A tyrosine in a strand of the target, a SpoVG family protein from Eubacteriales, marked one end of a site formed by that strand and a neighbouring helix. The starting design, an 88-residue minibinder, lay against both.

Target sequence: MIDRENATVKAYASVNLGGEFVIKDIAVVDGQKGLFARMPFRSYKSSDGETKYSDIAFAITDSARHSIEDAVIGAYREALGESKDESPTQSM

Starting binder sequence: SEIVVLIRFPGGRLAVVAKNPRIARRAEREFRRLPRVTVRMVRRPHALVIPVNMPPDPDPRRLRRRALRLRDRRNRIISRVMRAVAAQ

Here is the predicted structure of the unmutated complex.
Amino acid sequence: MIDRENATVKAYASVNLGGEFVIKDIAVVDGQKGLFARMPFRSYKSSDGETKYSDIAFAITDSARHSIEDAVIGAYREALGESKDESPTQSM
Amino acid sequence: SEIVVLIRFPGGRLAVVAKNPRIARRAEREFRRLPRVTVRMVRRPHALVIPVNMPPDPDPRRLRRRALRLRDRRNRIISRVMRAVAAQ
Repeated sequence: MIDRENATVKAYASVNLGGEFVIKDIAVVDGQKGLFARMPFRSYKSSDGETKYSDIAFAITDSARHSIEDAVIGAYREALGESKDESPTQSM
Repeated sequence: SEIVVLIRFPGGRLAVVAKNPRIARRAEREFRRLPRVTVRMVRRPHALVIPVNMPPDPDPRRLRRRALRLRDRRNRIISRVMRAVAAQ
């Protein structure tokens, strides 16, 4: 983990969409309701001093949002399982 | 077109995850062409996983400009591989 926050970032993902675009730095976050994918964003100060946020990339349909999140979380679980399965248990 | 995902863990470990074997084999071939990169394909219940051992990203807190240049170079390599596998 890189940072400690209200929710824990477990990994980052890059997704190839349609063979033509890659979205990088999607965070796999362990939140209150389980794992979710957080799209990349940036912050900036507005002229009145308020901190504002702007997504760098985002889905504009619910179908696309679910597809991206399911692909990212599913891939994370598969990749994580490969790492954890390297040491089979012997405990009884 | 099928979605291809690359996962980056703490410590710099990478894995490409794909359900389509042709895409997974292409990713393995492309990474294997890079110097100092170790790859192999692992079958998992719902996908093929290609763990990739690349040098970790530098700590951005210590060498901001250098860290950004190294991250950009790694991102270009990953993007080239991801484009190549998507052409399958």

All structures and binding outcomes described here came from computation rather than measurement. Each mutant carried one substitution in the binder and was compared with the baseline, the best design up to that point.

## Mutant R8E

Given R8E, binding was expected to be greatly diminished. Binder Arg8, in the first strand, had shared a backbone hydrogen bond with target Tyr12, packed against it and formed a salt bridge with target Asp25. The mutant could not be placed reliably, perhaps because glutamate brought a like charge toward Asp25.

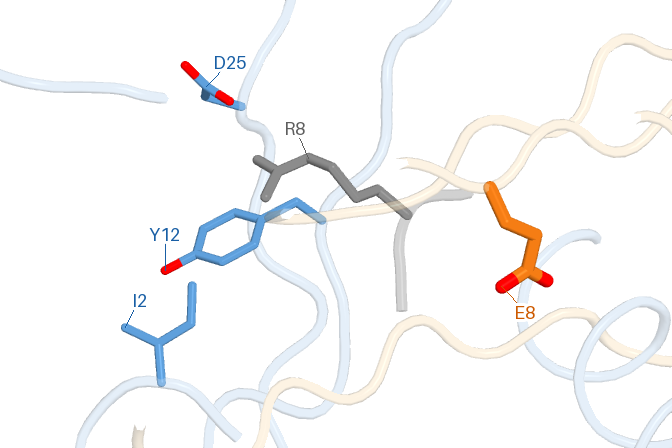
R8E overlaid on the baseline pose, with the old side chain gray, the new one orange and target Ile2, Tyr12 and Asp25 blue. Throughout, dashed lines are the polar contacts of just the one model drawn; the discussion ignores those that don't recur across predictions.

## Mutant R13A

The modelled interface after R13A was far less stable. Binder Arg13, in the second strand, had only grazed target Ala79, Glu82 and Ser83, yet alanine left no dependable binding mode. The positive charge near Glu82 may have mattered more than these light contacts suggested.

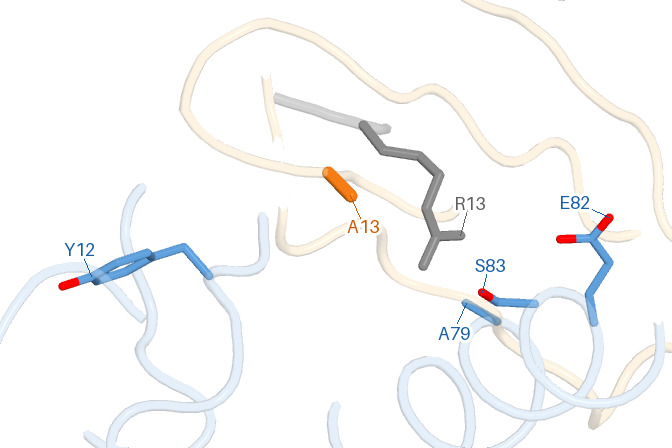
R13A overlaid on the baseline pose, with target Tyr12, Ala79, Glu82 and Ser83.

## Mutant E2S

Predicted affinity for E2S was essentially unaltered, and the baseline was retained. Binder Glu2, in the N-terminal loop, had brushed target Asn16, whereas serine made no lasting contact. A backbone hydrogen bond from binder Met82 to target Asn16 also disappeared, at no evident cost.

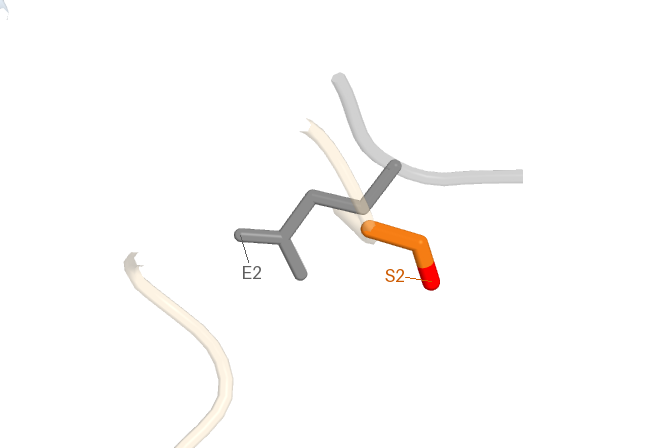
E2S, with no target residue near enough to be drawn.

## Mutant R8D

Compared with the baseline, R8D produced much looser predicted binding. The mutant's position on the target was uncertain. Aspartate, like glutamate, reversed the charge that had paired with target Asp25, and it offered still less side chain to lay against target Tyr12.

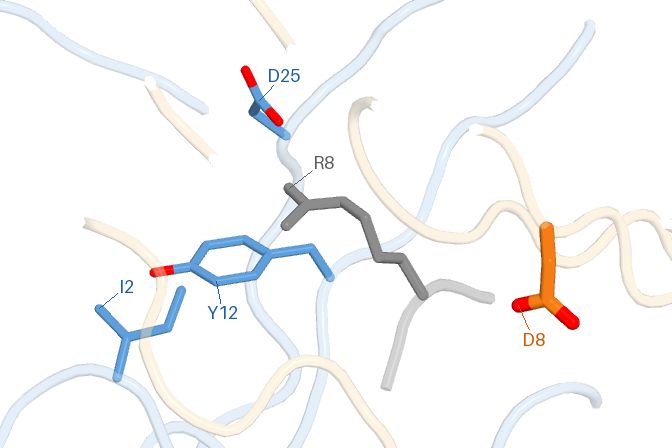
R8D overlaid on the baseline pose, with target Ile2, Tyr12 and Asp25.

## Mutant V17R

The computed effect of V17R was strongly unfavorable for binding. Binder Val17, in the second strand, had packed against Ala75 of the target helix. No reliable complex emerged with arginine, whose long, charged side chain probably fitted poorly against this small nonpolar residue.

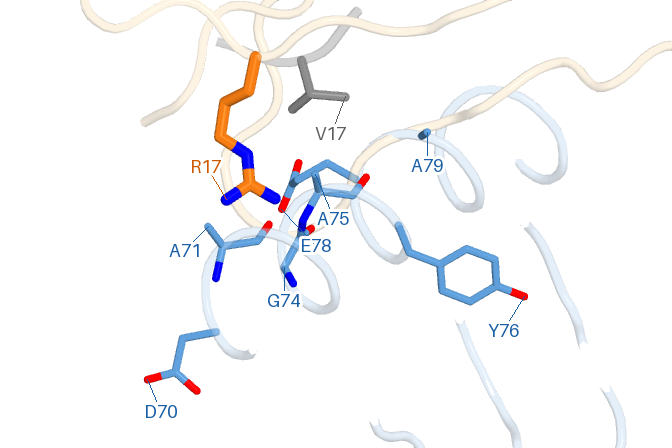
V17R overlaid on the baseline pose, with target residues including Ala71, Gly74, Ala75 and Glu78.

## Mutant R13L

The R13L variant was predicted to bind far worse and was dropped. Leucine kept more bulk than alanine near target Ala79, Glu82 and Ser83, but the binding mode was again unresolved. Together, the two mutants suggested that the position needed arginine's reach or charge.

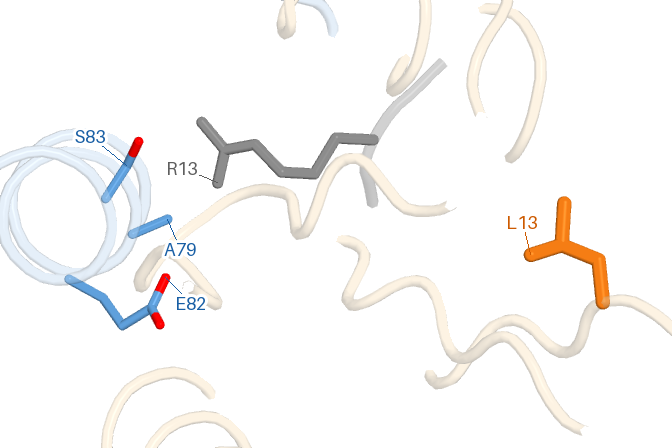
R13L overlaid on the baseline pose, with target Ala79, Glu82 and Ser83.

## Mutant S1T

Given S1T, the model anticipated sharply diminished binding. Binder Ser1 had rested against Gly18 in a target loop, and the threonine mutant had no well-defined placement. The added methyl group may have crowded that loop, although the contacts did not account for so large an effect.

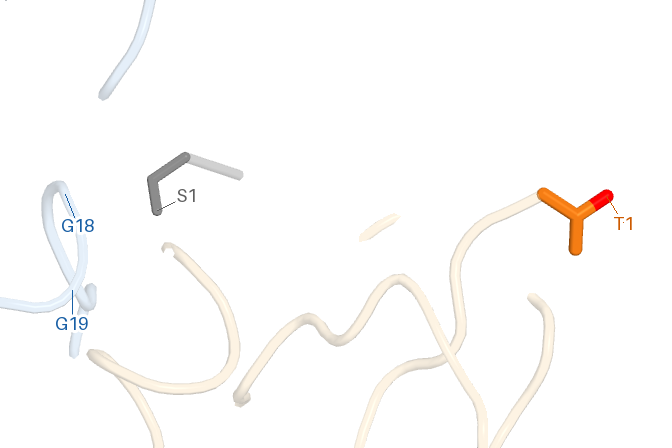
S1T overlaid on the baseline pose, with target Gly18 and Gly19.

## Mutant L6Q

After L6Q, the interface was computed to be much less stable. Binder Leu6, in the first strand, had formed a backbone hydrogen bond with target Ser14. Glutamine could in principle keep that bond, so it did not explain why the mutant docked unreliably. The nonpolar side chain may have helped to hold the strand in place.

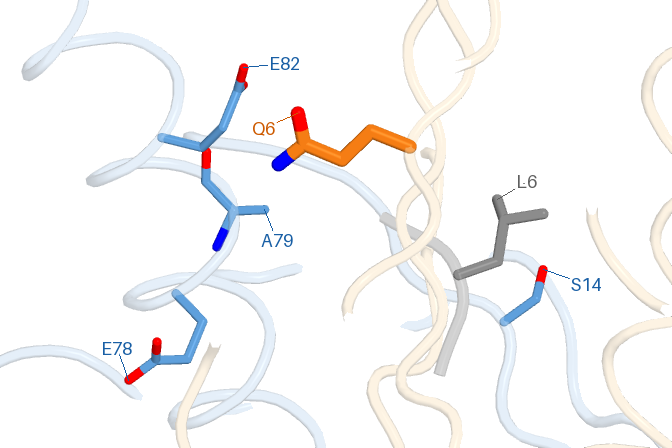
L6Q overlaid on the baseline pose, with target Ser14, Glu78, Ala79 and Glu82.

## Mutant S1Y

Predicted affinity for S1Y was severely compromised. An aromatic ring replaced the small serine beside target Gly18, and no trustworthy arrangement of the complex was found. Both replacements at this position were larger than serine, which was consistent with limited room but did not establish it.

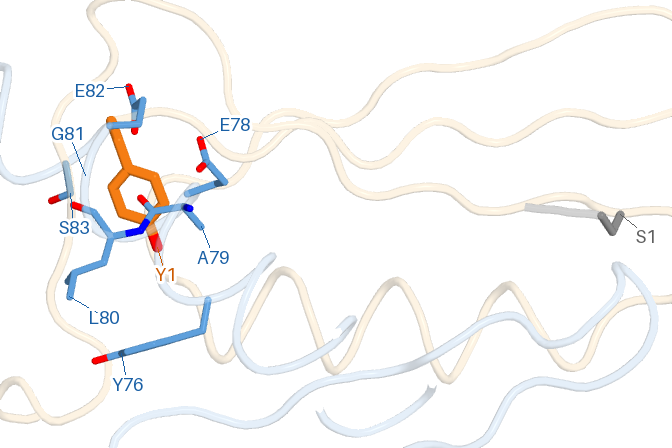
S1Y overlaid on the baseline pose, with target residues including Tyr76, Ala79 and Glu82.

## Mutant V5R

V5R gave looser modelled binding than the baseline. Binder Val5, in the first strand, had packed against target Val15, Ala71 and Ala75, where the target's strand met its helix. The mutant's placement was doubtful, probably because this nonpolar patch could not accommodate a large, charged group.

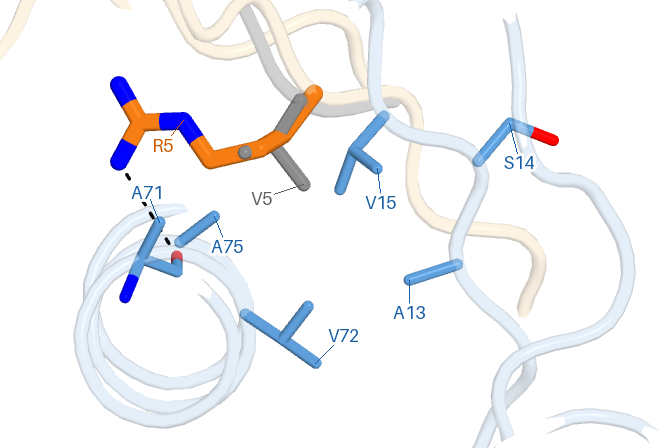
V5R, with target residues including Val15, Ala71, Val72 and Ala75.

## Mutant F9V

The predicted effect of F9V on binding was unfavorable. Binder Phe9, also in the first strand, had lain against target Tyr76, Ala79 and Leu80. Valine preserved the nonpolar character but yielded no secure binding mode, suggesting that the larger ring was needed to cover this part of the helix.

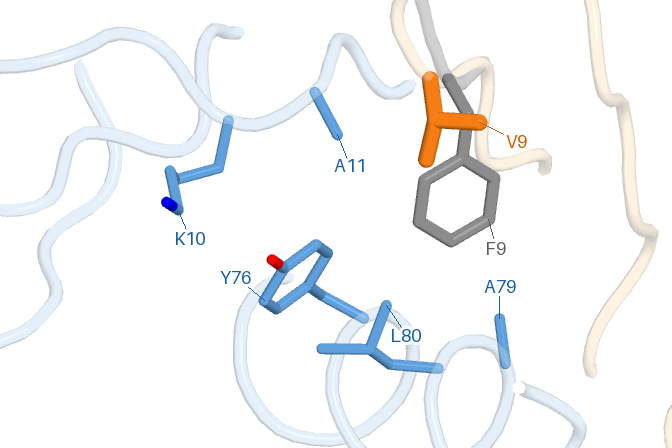
F9V, with target Lys10, Ala11, Tyr76, Ala79 and Leu80.

## Mutant R8N

The R8N variant was set aside, with far weaker predicted binding. Its position on the target remained ambiguous even though asparagine was neutral. Repulsion alone therefore could not explain the results at position 8. All three replacements lacked both the charge that had paired with target Asp25 and the length that had lain along target Tyr12.

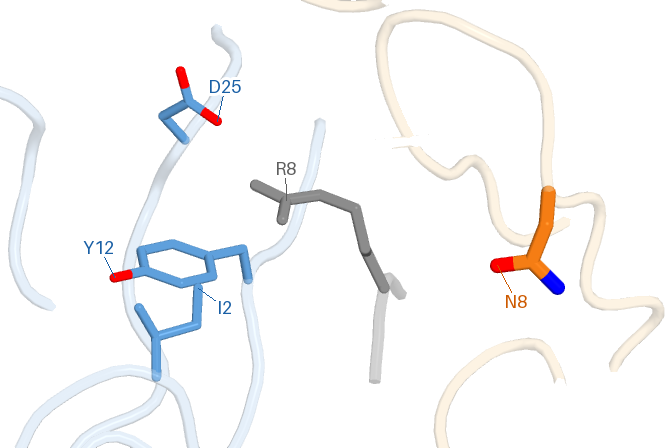
R8N overlaid on the baseline pose, with target Ile2, Tyr12 and Asp25.

## Mutant A47P

Given A47P, markedly diminished binding was expected. Binder Ala47, in the fourth strand, had made only marginal contact with target Glu78, and the proline mutant could not be positioned with confidence. Proline restricts the backbone and lacks an amide hydrogen, so it may have distorted the segment in which binder His46 and Val49 met Glu78.

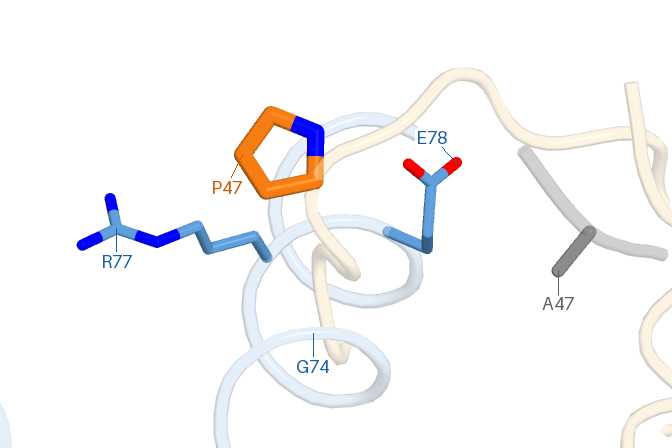
A47P overlaid on the baseline pose, with target Gly74, Arg77 and Glu78.

## Mutant A47G

The modelled interface after A47G was more stable, and this mutant became the baseline. Glycine gave up alanine's faint contact with target Glu78, and binder Arg44 lost its hydrogen bond to the backbone of that residue. Meanwhile, binder Ile3 gained packing against target Val15, Leu17 and Ser67. In contrast to proline, glycine may have given the backbone enough freedom for the binder to settle differently.

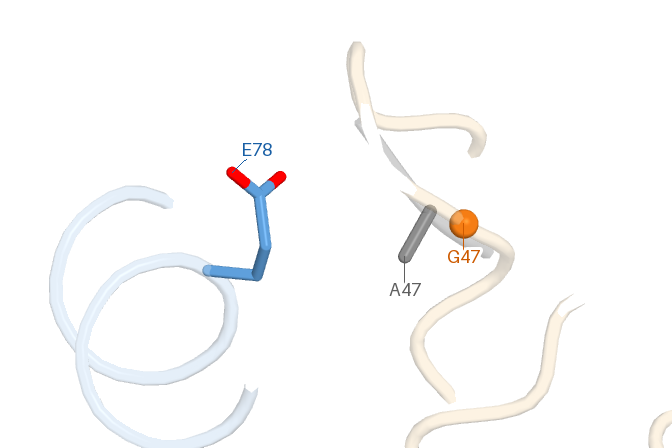
A47G, with target Glu78.

## Mutant R44F

Predicted affinity for R44F was heavily compromised relative to the A47G baseline. Binder Arg44, in the third strand, had formed a salt bridge with target Glu78 and packed against target Gly81. Phenylalanine offered bulk without charge to an acidic stretch of helix, a likely reason that no clear binding mode remained.

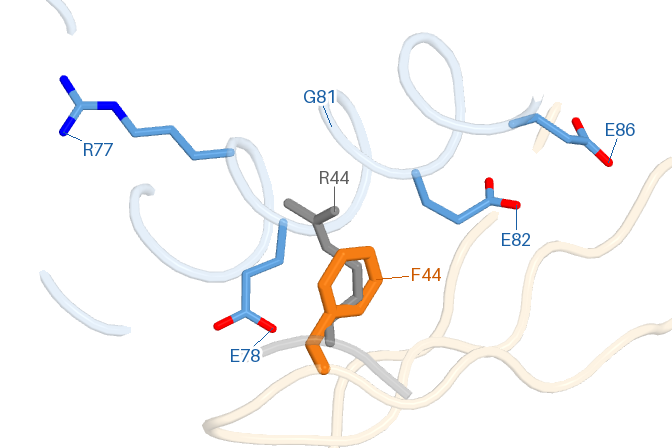
R44F, with target Arg77, Glu78, Gly81, Glu82 and Glu86.

## Mutant I78T

Against the baseline, I78T produced tighter predicted binding, and it was carried forward with A47G. Neither isoleucine nor threonine at this position in the binder's second helix made sustained contact with the target. The contacts thus left the gain unexplained, and the smaller, more polar residue presumably acted indirectly.

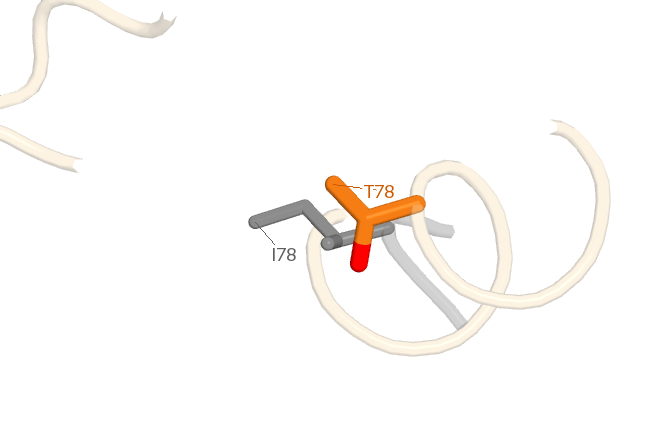
I78T, with no target residue within drawing range.

## Mutant R44N

The computed effect of R44N on binding was highly unfavorable. In the A47G+I78T baseline, binder Arg44 had packed against target Glu78, Gly81 and Glu82 and formed salt bridges with target Glu78 and Asp85. Asparagine hydrogen-bonded to Glu78 and packed against it, but made neither salt bridge. Binder Ile3, Pro10 and Met82 also lost packing against target Ser67, Lys10 and Val15, respectively. As with phenylalanine, the result pointed to a need for a long, positively charged side chain.

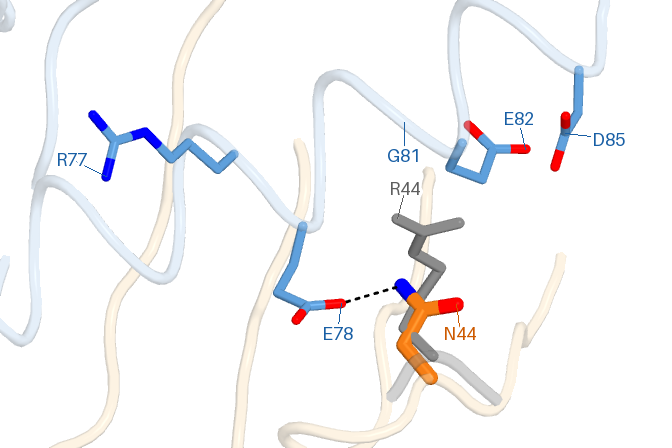
R44N, with target Arg77, Glu78, Gly81, Glu82 and Asp85.

## Mutant R74M

The R74M variant was predicted to bind far better and was kept. Position 74, in the binder's second helix, had no persistent target contact with either side chain. Elsewhere, binder Glu2 gained a backbone hydrogen bond with target Gly18, and binder Arg71 formed a salt bridge with target Asp25 while approaching the like-charged target Lys24. Binder Ile3 lost its packing against target Val15, Ser67 and Ala71. Removing a positive charge from the helix may have let it sit more favorably near Lys24.

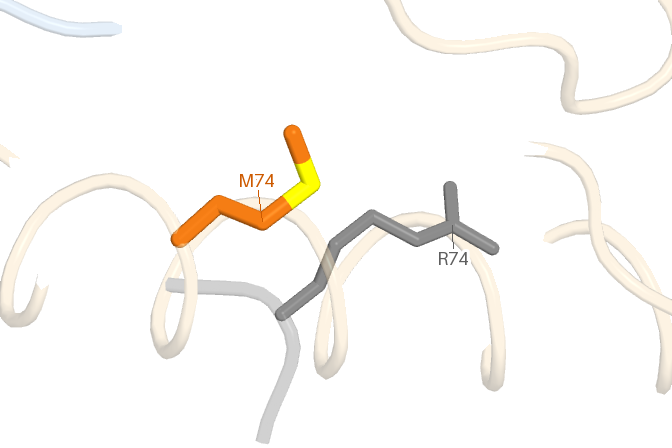
R74M, with the previous binder overlaid on the new pose and no target residue close enough to show.

## Final design and requirements of the site

The best design was A47G+R74M+I78T, with a confidently modelled interface and far better predicted binding than the starting design.

Final binder sequence: SEIVVLIRFPGGRLAVVAKNPRIARRAEREFRRLPRVTVRMVRRPHGLVIPVNMPPDPDPRRLRRRALRLRDRMNRITSRVMRAVAAQ

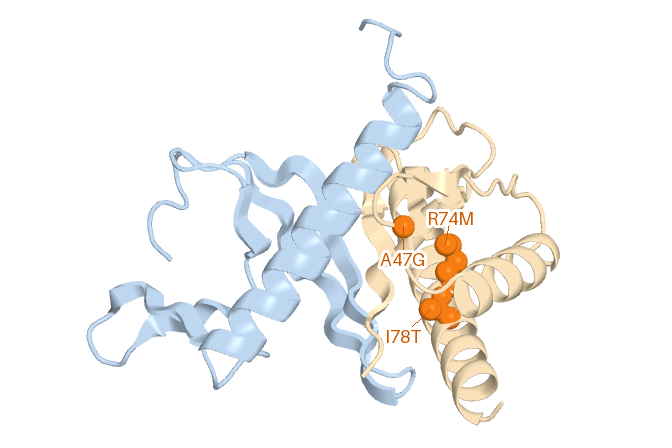
The final complex, with the target pale blue, the binder pale orange and the side chains that differ from the start as orange spheres.

The predictions favored a binder strand paired through its backbone with target Tyr12, Ser14 and Asn16, with nonpolar side chains covering the adjacent helix. Compact valines at binder positions 5 and 17 suited the surface around target Ala75, and the larger Phe9 suited target Tyr76, Ala79 and Leu80.

Arginine was preferred at binder positions 13 and 44, which finally formed salt bridges with target Glu82 and Glu78, respectively. It was also preferred at position 8, which kept its packing against target Tyr12, although the salt bridge to target Asp25 came from binder Arg71 in the final model. Glycine at binder position 47, methionine at 74 and threonine at 78 each improved predicted binding without steady target contact of their own.

The predictions argued against shortening or neutralizing Arg8, Arg13 or Arg44, placing arginine on the nonpolar patch, or shrinking Phe9. They likewise disfavored a larger residue at binder position 1, glutamine in place of Leu6 and proline at position 47.